# Side-chain substitutions in a nanobody against a YfcL family protein

The target is a bacterial YfcL family protein: MLDPLAARGEAIHKALLAMESECAEVDLFPLGYMIPQVELVLENADYAADDVVAEDFDATFEEWMHHAFAQDSMSVDDRERIGELWTEVRKRAQTTVGA

The starting nanobody, numbered sequentially rather than by an antibody scheme, is: EVQLVESGGGVVQPGRSLRLSCAASGFYLLLRSMHWVRQAPGKGLEWIGNIINPRRIKYNPSLKSLVTISRDDSTNTLYLQMNSLRAEDTAIYYCARQKKGSSPTGIDTDYFDYWGKGTLVTVSS

The two are predicted to dock like this:
Amino acid sequence: MLDPLAARGEAIHKALLAMESECAEVDLFPLGYMIPQVELVLENADYAADDVVAEDFDATFEEWMHHAFAQDSMSVDDRERIGELWTEVRKRAQTTVGA
Amino acid sequence: EVQLVESGGGVVQPGRSLRLSCAASGFYLLLRSMHWVRQAPGKGLEWIGNIINPRRIKYNPSLKSLVTISRDDSTNTLYLQMNSLRAEDTAIYYCARQKKGSSPTGIDTDYFDYWGKGTLVTVSS
């Protein structure tokens, strides 16, 4: 694996899409918000593969989401639900990309 | 447009501390590997360190005890804290963005796609 951060991000993206395909209606917005943000980070983040580990994707995405929440004036309730789903997707992605 | 603007330089007495800033625009610092580099008068470039995220920071071993790199994502600003300054720390200090796809093995301007104009630090008694 030449870029473990990118591989983790792809596993996260895949897990989010799966969650969206099976989610209750109440989760459509939180998942629909997160998916494009993962795509944006994957397209724009760049680090030397030797300098990062897979979990650095999670660190980068968490910082990005904090920025995005402020930019979009995200409500406390939406931030909390997104945080819960983020915890779940991180668990799902652990079973597909090792750390 | 991508810009990097260093500030905070000036004349300081030996033994003092100084905090340099690098304000970034046109991109988000948190998405790139950012470096601090300095050049003393008549000398080559010296790498200080880089930051990928708050838990992934590397330093030049010869400077590690004297410097701290940090980042404020809300203002998109990179910082260099320098302590116990000495005359040999007199230099122009630059922040630089690592070029996509590069894996720097030394200090070469071809590994970095954007540099600030630098901020001069003079340590004199």

All structures and changes in binding described here are computed predictions, not measurements.

## CDR1 and CDR2 along the target's helices

The first variant carries glutamine in place of the binder's Tyr28 and methionine in place of its Leu30, and its predicted grip on the target is looser than before. Gln28 still lies against target Trp64 and His67 but loses tyrosine's hydrogen bond to the histidine, while Met30 keeps leucine's contacts and adds target His67. A polar amide may suit these rings poorly, although the methionine could share the cost. The starting design remains the parent sequence, the best so far and the basis of the next variant.

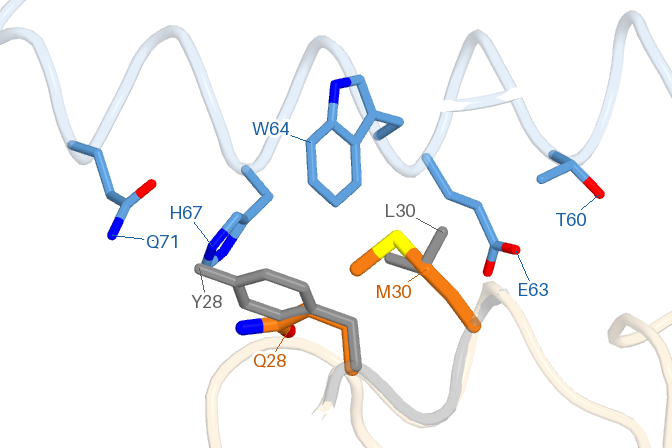
Gln28 and Met30 replace Tyr28 and Leu30 near target Glu63, Trp64 and His67, with old side chains gray, new ones orange and target residues blue. The close-ups each come from a single predicted structure, whose polar contacts are dashed; the text counts only contacts that most of the models share.

With phenylalanine in place of Tyr28 and leucine in place of Ile52, the computed strength of binding shrinks. Phe28 keeps the ring contacts without the hydrogen bond. Ile52 touches target Tyr47, Asp51 and Val52, whereas leucine, branching farther from the backbone, reaches only the tyrosine. Binder Arg32 and Ser33 gain bonds to target Asp46 as Leu30 loses its backbone bond to target Tyr47, an exchange that does not rescue the variant.

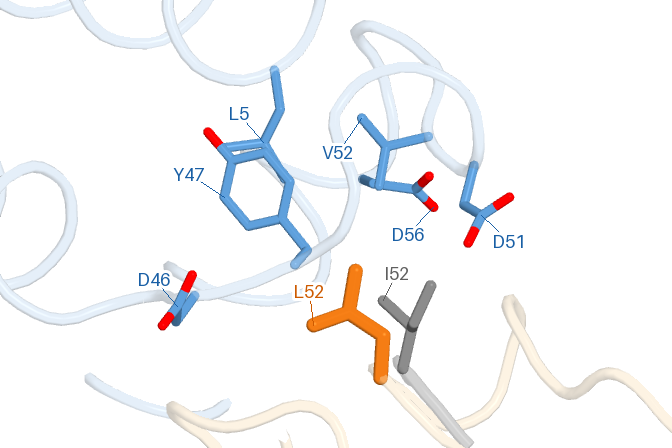
Leucine replaces Ile52 beside target Tyr47, Asp51 and Val52.

The variant with serine in place of Arg32 and aspartate in place of Asn53 is predicted to bind far less strongly. It cannot be placed reliably on the target, so only the old contacts offer clues. Asn53 hydrogen-bonds to target Asp56, which an aspartate would plausibly repel, and removing Arg32 takes positive charge away from an acidic surface.

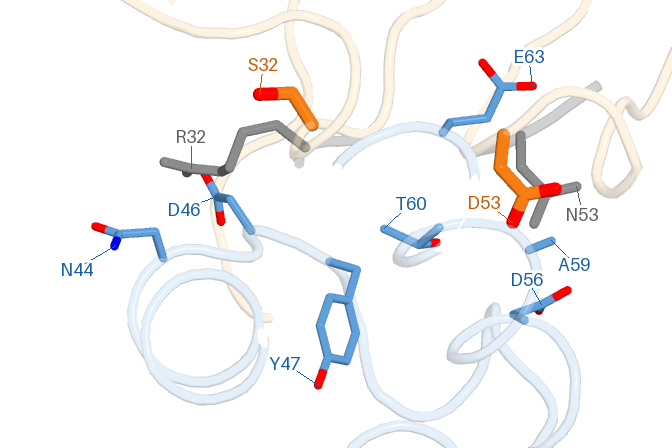
Ser32 and Asp53 replace Arg32 and Asn53, shown with target Asp46, Asp56 and Ala59.

Phenylalanine in place of Tyr28 returns, now with serine in place of Pro54: modelled binding improves over the parent sequence. Proline merely rests against target Glu63, whereas serine hydrogen-bonds to it through both backbone and side chain. Phe28 again meets target Trp64 and His67, and target Asp46 again gains a salt bridge from Arg32 and a backbone bond from Ser33, while Leu30 and Ile52 give up some contact. Because the CDR1 gains also appear alongside Leu52, the different outcome probably arises in CDR2. Both substitutions are carried forward.

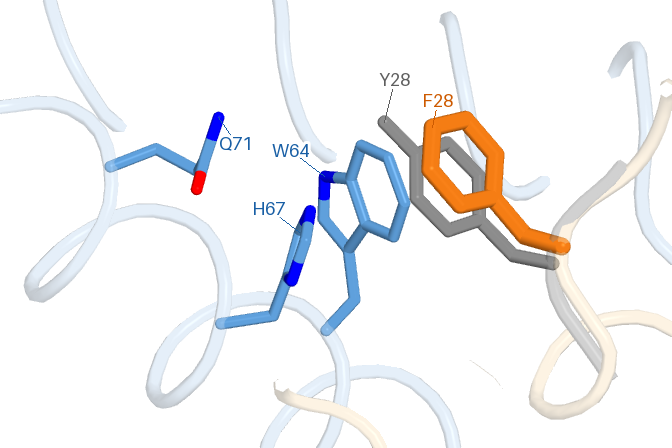
Phenylalanine replaces Tyr28 next to target Trp64, His67 and Gln71.

There is reason to expect that proline in place of Phe28, with alanine in place of Ser54, makes binding much weaker. Pro28 no longer reaches target His67, and Ala54, lacking a hydroxyl, keeps only the backbone bond to target Glu63. The bonds from Arg32 and Ser33 to target Asp46 also disappear, perhaps because proline constrains the loop.

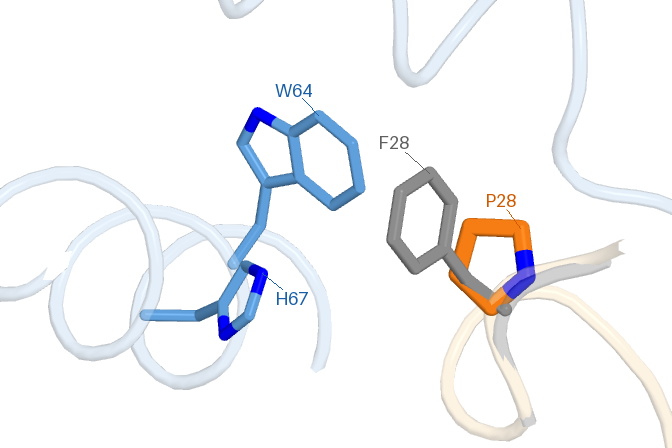
Proline replaces Phe28 beside target Trp64 and His67.

The variant with leucine in place of Phe28 and glycine in place of Gln98 is expected to bind about as well as the parent sequence. Leu28 covers both target Trp64 and His67, suggesting that a sizeable hydrophobic side chain suffices without being aromatic. Position 98 only grazes the target in either form. Neither substitution is retained.

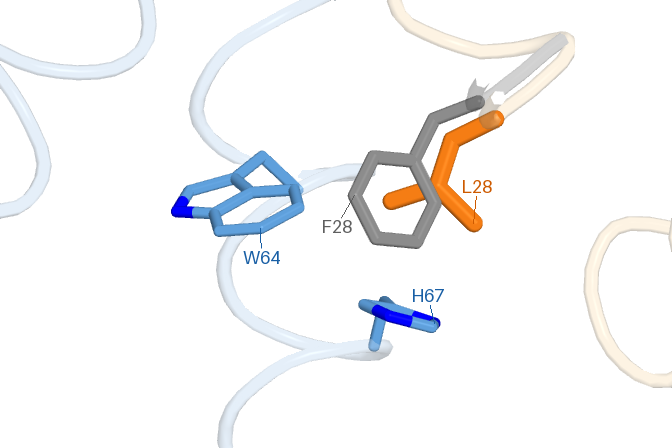
Leucine replaces Phe28 beside target Trp64 and His67.

## The loops around target Asp46 and Asp56

With lysine in place of Arg32 and threonine in place of Ser102, the predicted grip is tighter than before. Lys32 preserves the salt bridge to target Asp46 and adds a hydrogen bond to the backbone of target Asn44, while Leu30 regains contact with target Glu63. Thr102, like serine, scarcely meets target Ala48. The contacts point toward a better fit for lysine's compact charged group, though the two effects are not separated. Both substitutions enter the parent sequence.

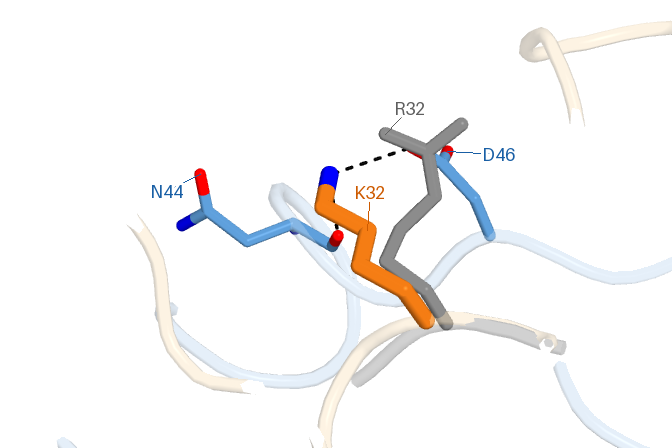
Lysine replaces Arg32 near target Asn44 and Asp46.

For the variant with aspartate in place of Leu31 and threonine in place of Arg56, computed binding strength falls sharply. Asp31 keeps the backbone bond to target Asp46 but leaves target Val41, and Phe28 loses target Trp64. A carboxylate is presumably costly beside these hydrophobic residues. Thr56 also trades the salt bridge with target Asp56 for a hydrogen bond, and a new bond from Asn53 to target Thr60 does not compensate.

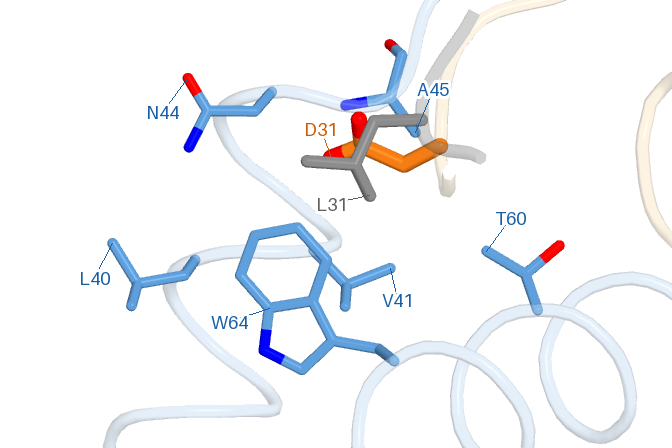
Aspartate replaces Leu31 among target Val41, Asn44, Ala45 and Trp64.

A variant with leucine in place of Lys32 and arginine in place of Lys100 is predicted to bind much less strongly. Leu32 still touches target Asp46 but can form neither the salt bridge nor the hydrogen bond to target Asn44, and Ser33 loses its backbone pairing. Arg100 reproduces lysine's contacts with target Asp46, making position 32 the likelier source of the loss.

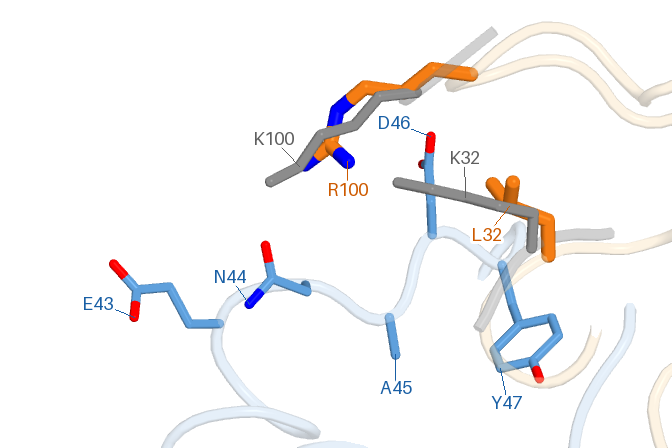
Leu32 and Arg100 replace Lys32 and Lys100 around target Asn44, Ala45 and Asp46.

Alanine in place of Asn50 accompanies serine in place of Asn53: modelled binding deteriorates greatly against the parent sequence. Asn50 has little contact to lose, but Asn53 bonds to target Asp56 and rests on target Ala59, and serine appears too short to do either. Neighbouring Ile52 loses target Val52, and Ser54 loses its backbone bond to target Glu63, suggesting a wider loosening of CDR2.

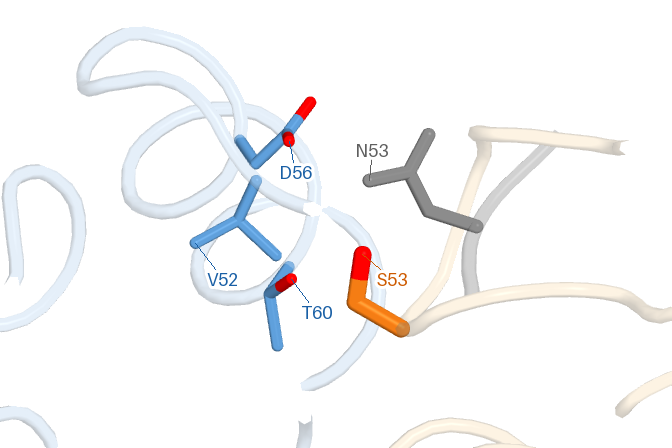
Serine replaces Asn53 near target Val52, Asp56 and Thr60, with the old binder superimposed on the new pose.

Glutamine in place of Arg56, with leucine in place of Thr102, is expected to make binding neither stronger nor weaker. Gln56 exchanges the salt bridge to target Asp56 for a hydrogen bond, and Leu102 stays peripheral. CDR3 gains bonds to the target backbone, while Ile52 loses target Tyr47. A charge at binder position 56 thus seems dispensable in this pairing, but the parent sequence is unchanged.

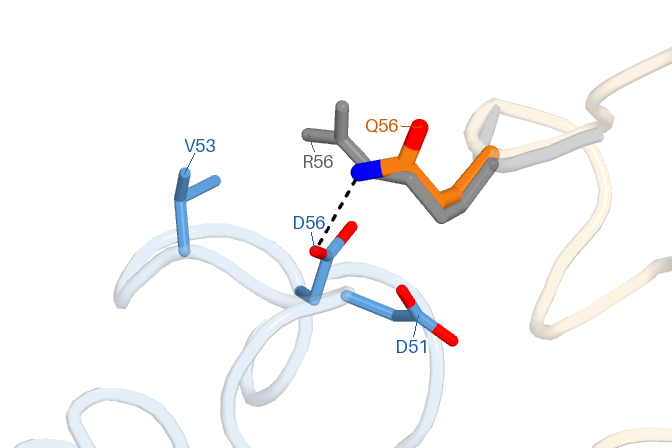
Glutamine replaces Arg56 near target Asp51, Val53 and Asp56.

With leucine in place of Arg55 and tyrosine in place of Arg56, the nanobody is predicted to bind far less avidly than the parent sequence. No dependable model of the complex emerges. The arginines form salt bridges with target Glu62 and Asp56, respectively, and replacing both with bulky, uncharged residues probably leaves CDR2 poorly matched to this acidic helix.

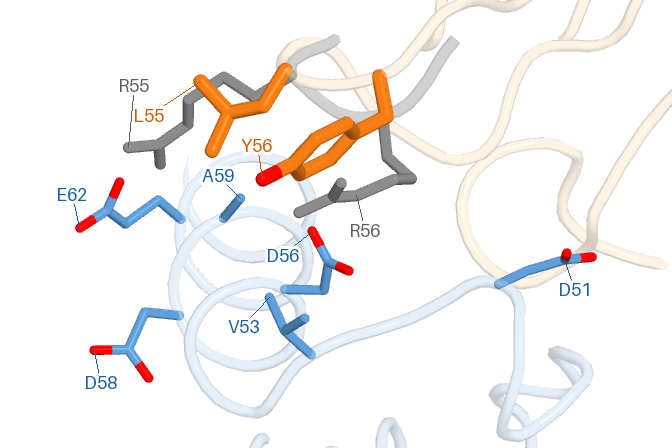
Leu55 and Tyr56 replace Arg55 and Arg56, shown with target Asp56, Ala59 and Glu62.

With proline in place of Phe28 and arginine in place of Lys32, the modelled grip is much looser than before. Proline again loses target His67, and Arg32 only brushes target Asn44 and Asp46, where lysine bonds to both. Arginine can form the salt bridge when position 28 is phenylalanine or leucine, so proline may be disturbing the loop beyond its own site.

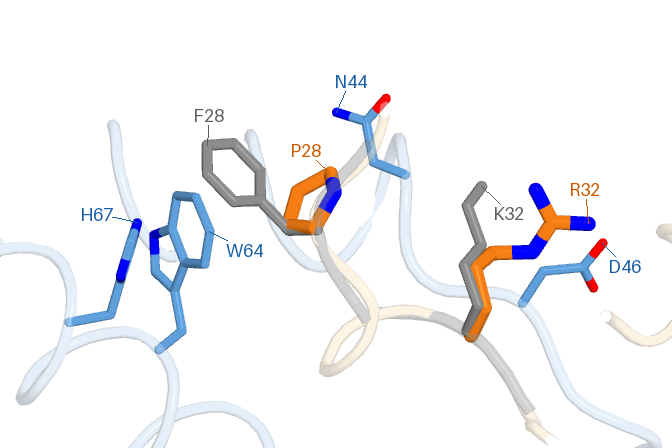
Pro28 and Arg32 replace Phe28 and Lys32 near target Asn44, Asp46, Trp64 and His67.

For glutamate in place of Ile52 with lysine in place of Arg55, the predicted strength of binding drops steeply. The binder's placement becomes uncertain, so the new contacts are unknown. Lys55 conserves the positive charge, whereas Glu52 puts an acid where isoleucine sits against target Tyr47, Asp51 and Val52. Repulsion and lost hydrophobic contact are plausible causes.

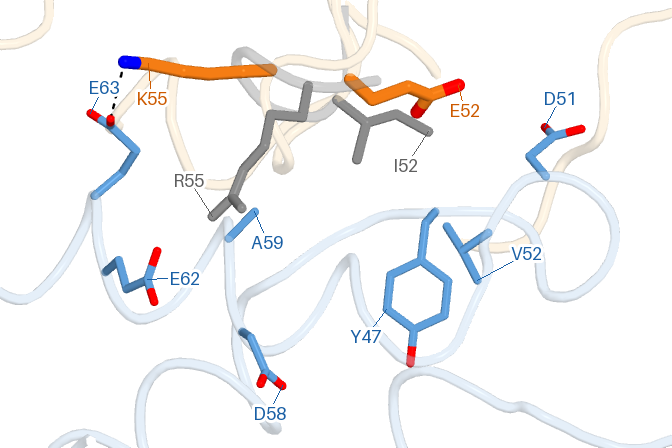
Glu52 and Lys55 replace Ile52 and Arg55, shown with target Tyr47, Asp51, Val52 and Glu62.

## CDR2 and CDR3 around target Tyr47

The variant with leucine in place of Asn53 and aspartate in place of Ser103 is expected to bind far less strongly. Leu53 meets target Tyr47 and Thr60 but forfeits the hydrogen bond to target Asp56, while Ile52 loses the tyrosine and Ser33 its backbone pairing. Asp103 touches target Ala48 but brings negative charge close to target Asp50 and Asp51. Either substitution could account for the decline.

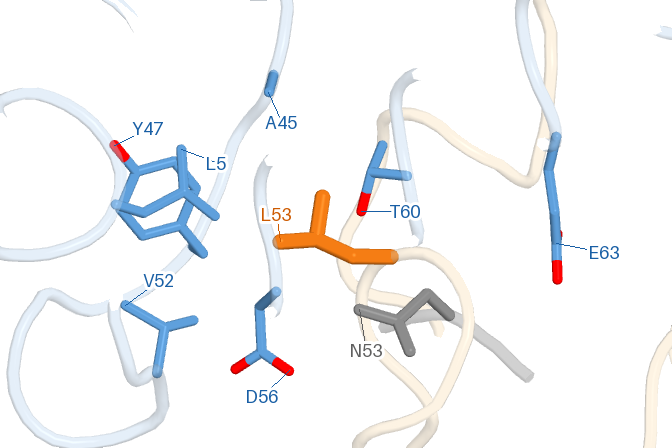
Leucine replaces Asn53 among target Tyr47, Asp56 and Thr60.

Methionine in place of Gln98 is paired with arginine in place of Lys100: predicted binding improves over the parent sequence. Met98 lays a nonpolar chain on target Tyr47 and Ala48, which glutamine hardly reaches. Arg100 keeps the salt bridge to target Asp46 and adds hydrogen bonds to the backbone of target Leu42 and Ala45, consistent with arginine's extra donors. Gly101 now pairs with the backbone of target Tyr47 and Ala49, although Arg55 lets go of target Ala59 and Glu62. Neither substitution can be credited alone, and both are kept.

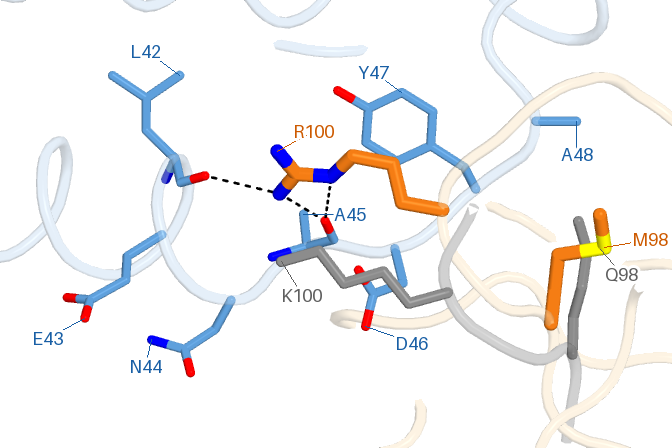
Met98 and Arg100 replace Gln98 and Lys100 along target Leu42, Ala45, Asp46, Tyr47 and Ala48.

There is reason to expect that phenylalanine in place of Arg56, with leucine in place of Arg100, makes binding far weaker. The variant has no trustworthy position on the target. Neither new side chain can reproduce the arginines' salt bridges to target Asp56 and Asp46, or the hydrogen bonds of Arg100, so CDR2 and CDR3 probably lose polar anchors together.

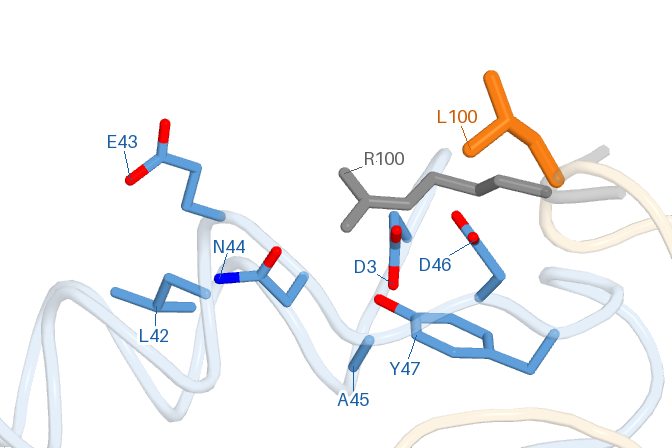
Leucine replaces Arg100 near target Leu42, Ala45 and Asp46, with the variant superimposed on the earlier design's pose.

## The interface as a whole

The best design carries Phe28, Lys32, Ser54, Met98, Arg100 and Thr102. Its interface is modelled with confidence, and it is predicted to bind far better than the starting nanobody.

Its sequence is: EVQLVESGGGVVQPGRSLRLSCAASGFFLLLKSMHWVRQAPGKGLEWIGNIINSRRIKYNPSLKSLVTISRDDSTNTLYLQMNSLRAEDTAIYYCARMKRGTSPTGIDTDYFDYWGKGTLVTVSS

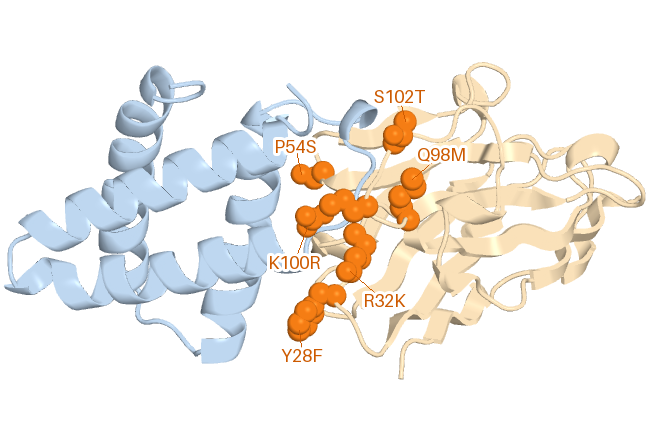
The final complex shows the target in pale blue and the binder in pale orange, with side chains that differ from the start as orange spheres.

The predictions favor a binder that surrounds target Asp46 with positive charge and pairs with the adjoining backbone. Lys32 and Arg100 supply the salt bridges, while Leu31, Ser33 and Gly101 supply backbone bonds. Hydrophobic side chains are preferred at binder position 28, where phenylalanine or leucine spans target Trp64 and His67, and at 31, against target Val41, with Ile52 and Met98 meeting target Tyr47.

Along the acidic helix, the predictions favor hydrogen-bond donors: Asn53 for target Asp56, Ser54 for target Glu63, and a long polar residue, arginine or glutamine, at binder position 56. Lys58 and Arg71 add salt bridges to target Asp51 and Glu63, but their importance is untested.

The predictions disfavor proline at binder position 28, acids at 31, 52, 53 and 103, and hydrophobic replacements for the polar contacts at 32, 53, 56 and 100. Because every variant changes two residues, these preferences remain inferences from paired substitutions.